The target is the thiamine biosynthesis protein ThiS from Aliidiomarina minuta: MIAQLVLFIIRRFPVQIIFNQQRLEISTGLSISALLEQQNIPIQGVAVAVNNEVIPRSLWQEVGIQEQDQVAVFQAVAGG

The starting binder was an antibody Fv: VH: QVQLQESGPGLVAPSQSLSITCTVSGFSLSIFRVNWVRQPPGKGLEWLGMIENSGSTYYNSALKSRLSISKDNSKSQVFLKMNSLHTDDTARYYCARDKIEGMAYWGQGTTVTVSS VL: DIVLTQSPASLSASVGETVTITCRASGNIYNELAWYQQKQGKSPQLLVYYASILADGVPSRFSGSGSGTQYSLKINSLQPDDFGSYYCQHHNGPRTFGGGTKLEIK

Modelled complex:
């Protein structure tokens, strides 16, 4: 029986993420809301996914951005 | 409103297994990770492990041979199992959810006594 | 695994005093440190994360500071409601807790 190797990702300051398919360095401790503000992204009509999971706007102040997160910001459905 | 509630057996004999259920409401387990923490009577907090939104699990290295964490997203439940109990495993067991980085939301905890 | 050493293990102070509790890590933890308050018979409550960021609803008389291996929680103008136990925690990798500090109000 081989012991299972468990590796935690050890973060370094500053944090690196993939933001809209590009590397981005950000401060640690940012929420989704804080990241959007830092990047000057208007929040109207915008959707956010973290690691392929769409995060409802009501949770943007609760979900923290982690090292190596894939963050996608895209236009929500227009019209209707 | 975010709530977590632990439910466990109360009294368990040594060498048996412990199973505790954390039932959550007000958030989705597909978005947030959940941690397990225990506290023996009169002692400090001990982190046991966590389950990520993806289902990946991580454990306290000193305990990981005896621990198993799983979840059922559709039932909003997280499960802690600990095998081969000792009297030293007597503690209050908590589940907790992060807000950004810290564990901001805690259950009330459930007391488990390991005694013959 | 990172070991966190809190000091002092206990202290007594009067209402209105300022106290500082320290947490030393066995290696660099890059500000990934939280502070919790636990009142007797209650669940822990988050005070600080990422060394210095106050959690929502925490009074400004609490402040966290530090870097590298040395971190502190400062409580200005102690109130009767501040007594209890305080824990630091490394919140990356194994999420270890410090041994705790019991604060008693004289």
């Amino acid at each position: 029986m081989i012991a299972q190797l468990v590796l935690f990702i050890i973060r370094r300051f500053p944090v690196q993420i993939i933001f809209n398919q590009q590397r981005l360095e950000i401060s640690t401790g940012l929420s989704i809301s804080a990241l959007l503000e830092q990047q000057n992204i208007p929040i109207q009509g915008v959707a956010v996914a973290v690691n392929n999971e769409v995060i409802p706007r009501s949770l943007w102040q609760e979900v923290g951005i982690q090292e190596q997160d894939q963050v996608a910001v895209f236009q929500a459905v227009a019209g209707g | 409103q975010v709530q977590l509630q632990e439910s466990g057996p109360g009294l368990v004999a040594p060498s048996q297994s412990l199973s505790i259920t954390c039932t959550v409401s007000g958030f989705s387990l597909s978005i947030f990770r959940v941690n397990w923490v225990r506290q023996p009577p009169g002692k400090g907090l001990e982190w046991l492990g966590m389950i990520e939104n993806s289902g990946s699990t991580y454990y306290n290295s000193a305990l990981k041979s005896r621990l198993s964490i799983s979840k059922d997203n559709s039932k909003s439940q997280v499960f802690l199992k600990m095998n081969s109990l000792h009297t030293d495993d007597t503690a209050r067991y908590y589940c907790a959810r992060d807000k950004i980085e810290g564990m901001a939301y805690w259950g009330q905890g459930t007391t488990v006594t390991v005694s013959s | 695994d990172i070991v966190l050493t809190q000091s002092p293990a206990s202290l007594s102070a009067s209402v209105g005093e300022t106290v500082t509790i320290t947490c030393r890590a066995s290696g660099n933890i890059y500000n990934e440190l939280a502070w919790y308050q636990q009142k007797q018979g209650k669940s822990p409550q988050l005070l600080v994360y990422y060394a210095s960021i106050l959690a929502d609803g925490v009074p400004s008389r609490f402040s966290g500071s530090g870097s590298g291996t040395q971190y502190s929680l400062k409580i200005n103008s102690l109130q009767p409601d501040d007594f209890g136990s305080y824990y630091c925690q490394h919140h990356n990798g194994p999420r270890t807790f410090g041994g705790g500090t019991k604060l008693e109000i004289k």

Numbering is sequential along each chain. Antibody residues are marked VH or VL, and unmarked residues are the target's. Structures and binding outcomes alike were computed, with nothing measured.

The site spanned target loops around Thr28, Asn51 and Gln66 and a helical stretch from Leu59 to Glu62. Initially, VH Ile31 and VH Phe32 covered a hydrophobic patch of Ile55, Leu59 and Val63. Glu62 formed a salt bridge with VH Arg97 and a backbone hydrogen bond with VH Ile100, while VL Tyr50 hydrogen-bonded to Thr28. This Fv was the first working design, the current best from which variants were made and against which they were compared.

With VH Arg33→Leu/Tyr58→Trp/Ile100→Trp, predicted binding was much weaker, and no reliable pose emerged. VH Ile100 had fitted against Gly29, Ser31, Glu62 and Gly64, where tryptophan may have been too bulky. VH Arg33 had only grazed Gln66 and VH Tyr58 had made no steady contact, but their replacements could also have contributed.

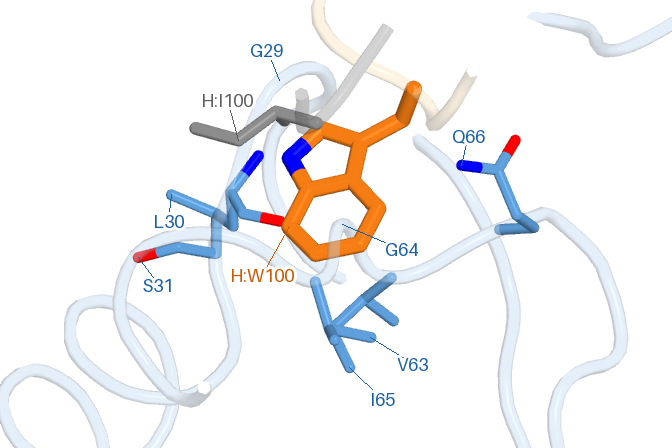
VH Ile100→Trp overlaid on the earlier pose near Gly29, Ser31 and Gly64, with the old side chain gray, the new one orange and target residues blue. The close-ups each come from a single predicted structure, whose polar contacts are dashed; the description keeps to bonds found in a majority of the models.

VH Glu52→Arg/VL Tyr50→Arg increased predicted affinity and became the working design. VH Arg52 lay at the fringe of Glu67, Gln68 and Asp69, so exchanging a negative charge for a positive one plausibly suited this acidic loop. VL Arg50 merely brushed Thr28 and Gly29, giving up the tyrosine's hydrogen bond. The pose shifted, and VH Arg33 now packed against Gln66 and hydrogen-bonded to the Gly64 backbone.

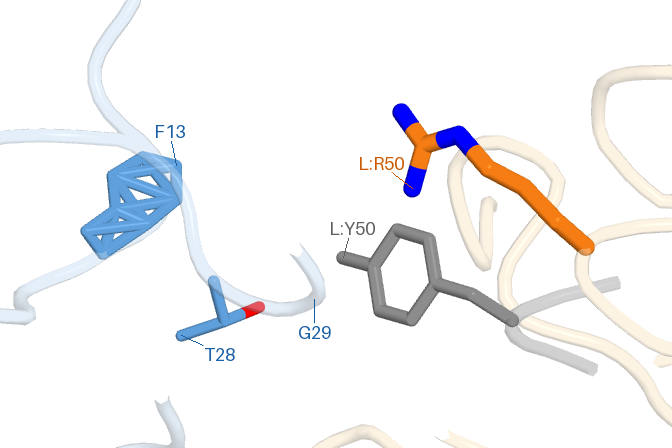
VL Tyr50→Arg beside Thr28 and Gly29.

The variant VH Ile31→Ala/Phe32→Tyr/VL Arg95→Lys was predicted to bind far more weakly and could not be placed with confidence. VH Ile31 had rested on Ile55, Pro56 and Leu59, and VH Phe32 on Leu59, Glu62 and Val63. Shrinking one and adding a hydroxyl to the other probably spoiled this largely nonpolar fit. VL Arg95 had hardly reached Gln66.

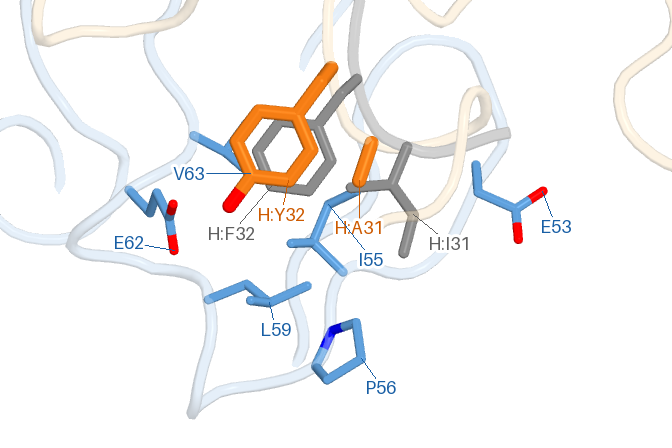
VH Ile31→Ala/Phe32→Tyr overlaid on the earlier pose near Ile55, Pro56, Leu59 and Val63.

VH Ile100→Gln/Glu101→Ala was predicted to strengthen binding, and both replacements were carried forward. VH Gln100 kept the backbone hydrogen bond with Glu62 and added a bond to the Gln61 backbone, which isoleucine's side chain cannot make. VH Ala101 touched Gly29 as the glutamate had, without bringing a negative charge to an acidic site. Elsewhere, VH Arg33 gained a salt bridge with Asp69, VL Gly93 bonded to Glu67 and VL Arg95 to Gln66, while VL Glu32 lost a salt bridge with Arg12.

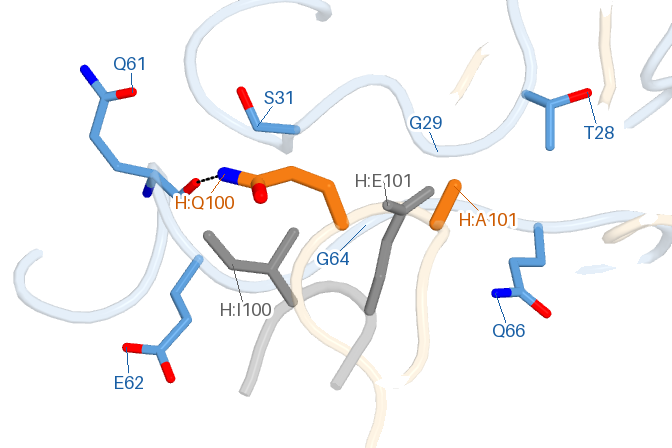
VH Ile100→Gln/Glu101→Ala with Gly29, Ser31, Gln61 and Glu62.

Predicted binding was stronger with VH Lys99→Val/VL Glu32→Ala/Asn92→Asp, which became the working design. VH Val99 lay against Glu62, as the lysine had. VL Ala32 packed against Thr28 but lacked the glutamate's hydrogen bond to it and its contact with Pro14. VL Asp92 now bonded to Thr28, where asparagine had made only glancing contact, and VL Arg50 bonded to that residue's backbone. The smaller alanine may have let these neighbours close in. VH Met50 also met Gln66, although the three bonds just gained to Asp69, Glu67 and Gln66 disappeared.

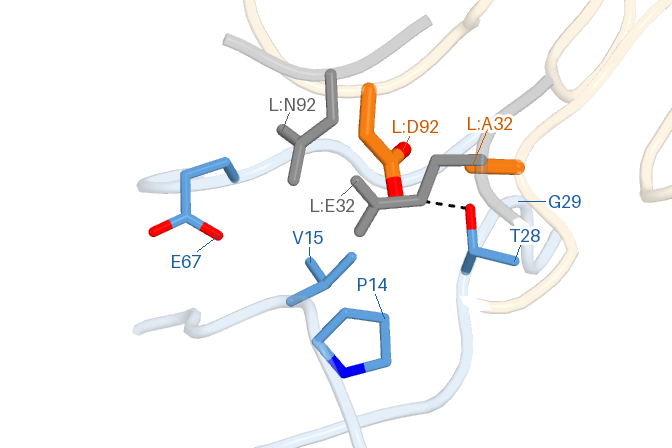
VL Asn92→Asp/Glu32→Ala around Pro14, Thr28 and Gly29.

Two reversions, VH Gln100→Ile/VL Arg50→Tyr, sharply decreased predicted affinity and left no dependable pose. They removed the side chains that had bonded to the backbones of Gln61 and Thr28. Both original residues had been compatible with a pose in the starting Fv, so their effect seems to have depended on the surrounding replacements.

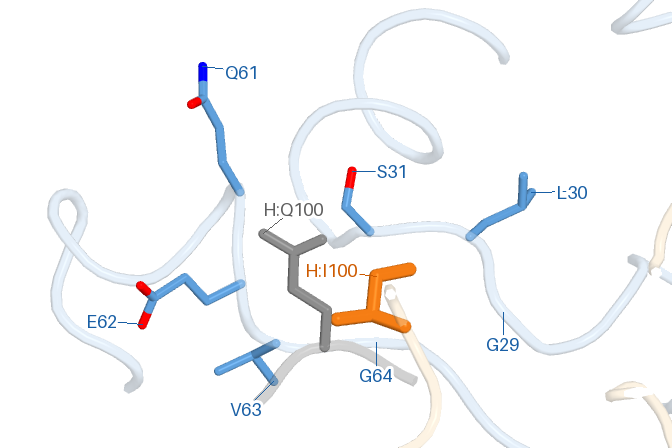
VH Gln100→Ile near Ser31, Gln61 and Glu62.

VH Arg33→Pro/Arg52→Ser was predicted to weaken binding greatly. VH Pro33 still packed against Gln66 but could not reproduce the arginine's hydrogen bonds to Gln66 and the Gly64 backbone. VH Ser52 made no lasting contact, so two positive charges had gone from beside the acidic loop. The pose moved, separating VH Ile31 from Leu59 and VH Met50 from Gln66, and new contacts elsewhere apparently did not compensate.

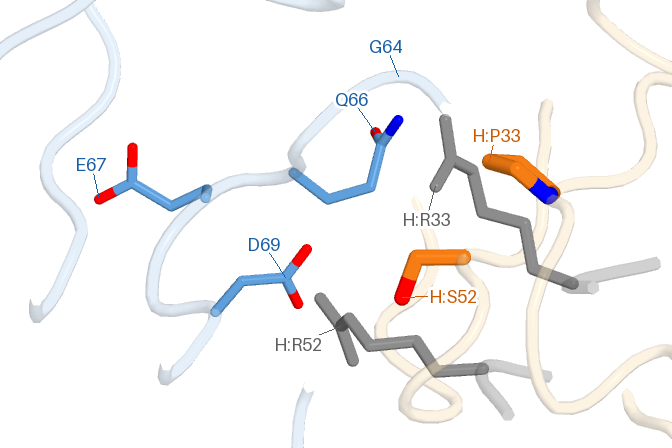
VH Arg33→Pro/Arg52→Ser near Gly64, Gln66, Glu67 and Asp69.

For VH Ser54→Asn/Gln100→Val/VL Arg50→Tyr, predicted binding was much weaker. VH Asn54 touched Asn51 just as serine had. VH Val100 preserved the packing and the backbone bond with Glu62 but lost the bond to Gln61, and VL Tyr50 rested on Thr28 without bonding to its backbone. VH Arg33 also lost its hydrogen bond to Gln66. Packing alone appeared to be a poor substitute for these polar contacts.

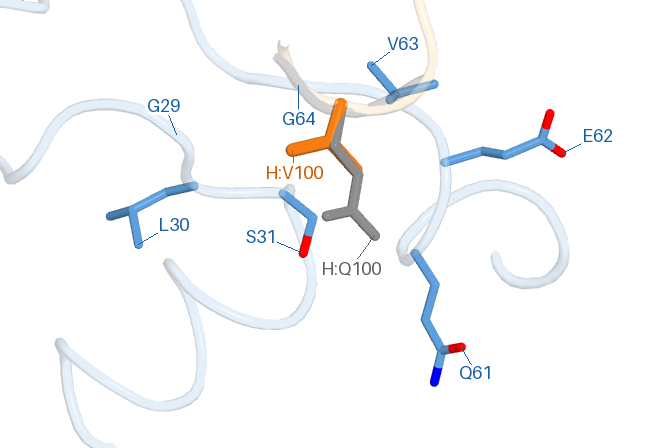
VH Gln100→Val among Ser31, Gln61 and Glu62.

Predicted affinity fell steeply with VH Ser30→Asp/Asp98→His, and the complex had no trustworthy pose. VH Ser30 had hydrogen-bonded to Glu53, which an aspartate would probably repel. VH Asp98 had scarcely contacted Gln66, but it may have helped shape CDR-H3, so either replacement could be responsible.

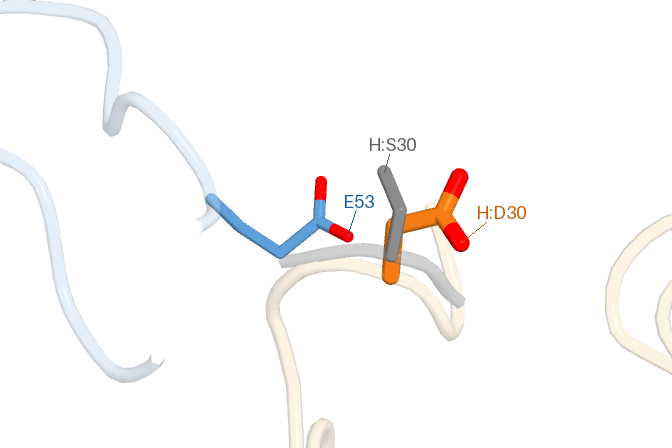
VH Ser30→Asp beside Glu53.

VH Arg33→Asp/Gln100→Val/VL Arg50→Tyr was predicted to bind more weakly. The bonds to the Gln61 and Thr28 backbones were again missing. VH Asp33 kept a hydrogen bond to Gln66 but lost the one to Gly64, while VH Arg52 gained a salt bridge with Asp69. That bridge may explain why the decline was milder than in the earlier variant containing VH Val100 and VL Tyr50, despite an added negative charge.

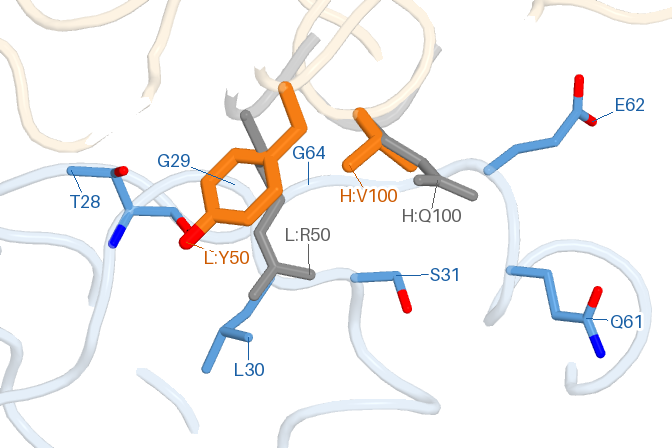
VH Gln100→Val/VL Arg50→Tyr with Thr28, Gly29, Gln61 and Glu62.

VH Ser30→Lys/VL Tyr49→Arg left predicted binding essentially unchanged and was not adopted. VH Lys30 packed against Glu53 but lost the serine's hydrogen bond and formed no salt bridge, so adjacent opposite charges brought no evident gain. VL position 49, in the framework, had no steady target contact with either residue.

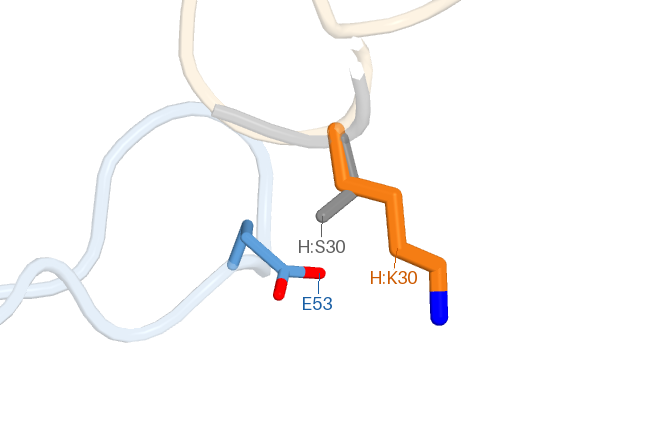
VH Ser30→Lys beside Glu53.

With VH Phe32→Lys/VL Tyr30→His, the Fv was predicted to bind much more weakly, and its placement became uncertain. A flexible, charged lysine probably could not replace the aromatic ring against Leu59 and Val63, even with Glu62 nearby. The smaller, more polar histidine may also have disturbed the packing of VL Tyr30 on Pro14.

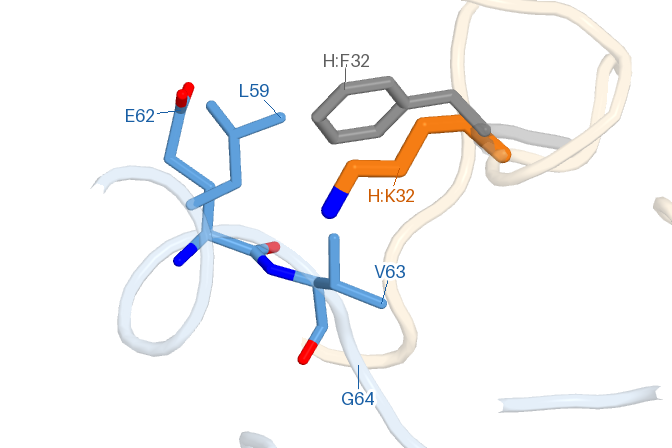
VH Phe32→Lys overlaid on the earlier pose near Leu59, Glu62 and Val63.

VH Asn53→Arg/Arg97→Glu caused a large decrease in predicted affinity, with no credible pose. VH Asn53 had hydrogen-bonded to Asn51 and the Val50 backbone, an arrangement that a long arginine would be unlikely to match. VH Glu97 reversed the charge of the salt-bridge partner of Glu62, presumably turning attraction into repulsion.

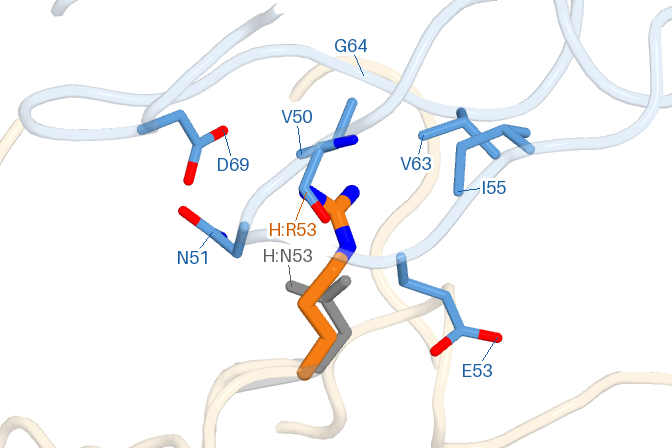
VH Asn53→Arg overlaid on the earlier pose near Val50, Asn51 and Glu53.

VL Tyr49→Arg/Arg50→Phe was predicted to weaken binding severely, and the pose was unresolved. Phenylalanine's side chain cannot donate the hydrogen bond that VL Arg50 had made to the Thr28 backbone. Since VL Arg49 had been tolerated in an earlier variant, the replacement at VL position 50 was the likelier cause.

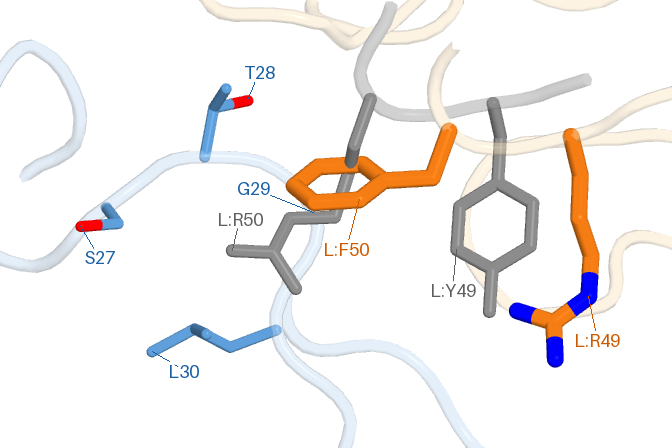
VL Arg50→Phe/Tyr49→Arg near Ser27, Thr28 and Gly29.

Predicted binding was weaker with VH Arg33→Pro/VL Asp92→Asn. VH Pro33 lost the bonds to Gly64 and Gln66, and VL Asn92 only skimmed Pro14, Val15 and Thr28, without the aspartate's hydrogen bond. VH Arg52 gained a bond to the Glu67 backbone. The decline was smaller than when VH Pro33 accompanied VH Ser52, consistent with VH Arg52 offering partial support.

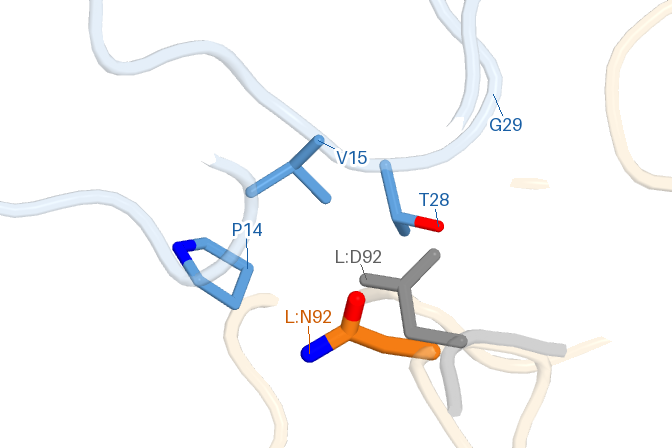
VL Asp92→Asn near Pro14, Val15 and Thr28.

The best design overall carried VH Glu52→Arg/Lys99→Val/Ile100→Gln/Glu101→Ala and VL Glu32→Ala/Tyr50→Arg/Asn92→Asp. Its interface was modelled with confidence, and its predicted binding was much stronger than at the start: VH: QVQLQESGPGLVAPSQSLSITCTVSGFSLSIFRVNWVRQPPGKGLEWLGMIRNSGSTYYNSALKSRLSISKDNSKSQVFLKMNSLHTDDTARYYCARDVQAGMAYWGQGTTVTVSS VL: DIVLTQSPASLSASVGETVTITCRASGNIYNALAWYQQKQGKSPQLLVYRASILADGVPSRFSGSGSGTQYSLKINSLQPDDFGSYYCQHHDGPRTFGGGTKLEIK

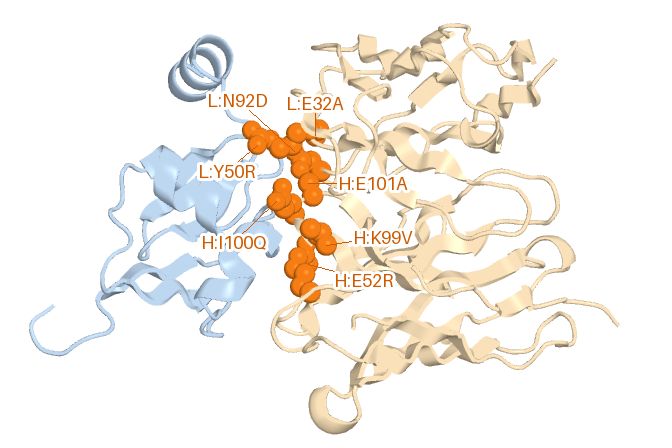
The final complex, with the target pale blue, the binder pale orange and side chains that differ from the start as orange spheres.

Because replacements always came in groups, individual preferences remain inferences. The predictions favor hydrophobic side chains at VH 31 and 32, as isoleucine and phenylalanine, over Ile55, Leu59 and Val63. They favor VH Arg97 opposite Glu62, and arginines at VH 33 and 52 along the loop from Gly64 to Asp69. Hydrogen-bond donors suit the target's accessible backbone: VH Gln100 at Gln61, VH Asn53 at Val50 and VL Arg50 at Thr28. Thr28 also appears to suit an acceptor, VL Asp92, with a small VL Ala32 alongside, while compact, uncharged residues serve at VH 99 and 101.

The predictions argue against new acidic residues facing Glu53 or Glu62, smaller or more polar residues over the hydrophobic patch, proline at VH 33, and hydrophobic or aromatic side chains in place of the donors at VH 100 and VL 50.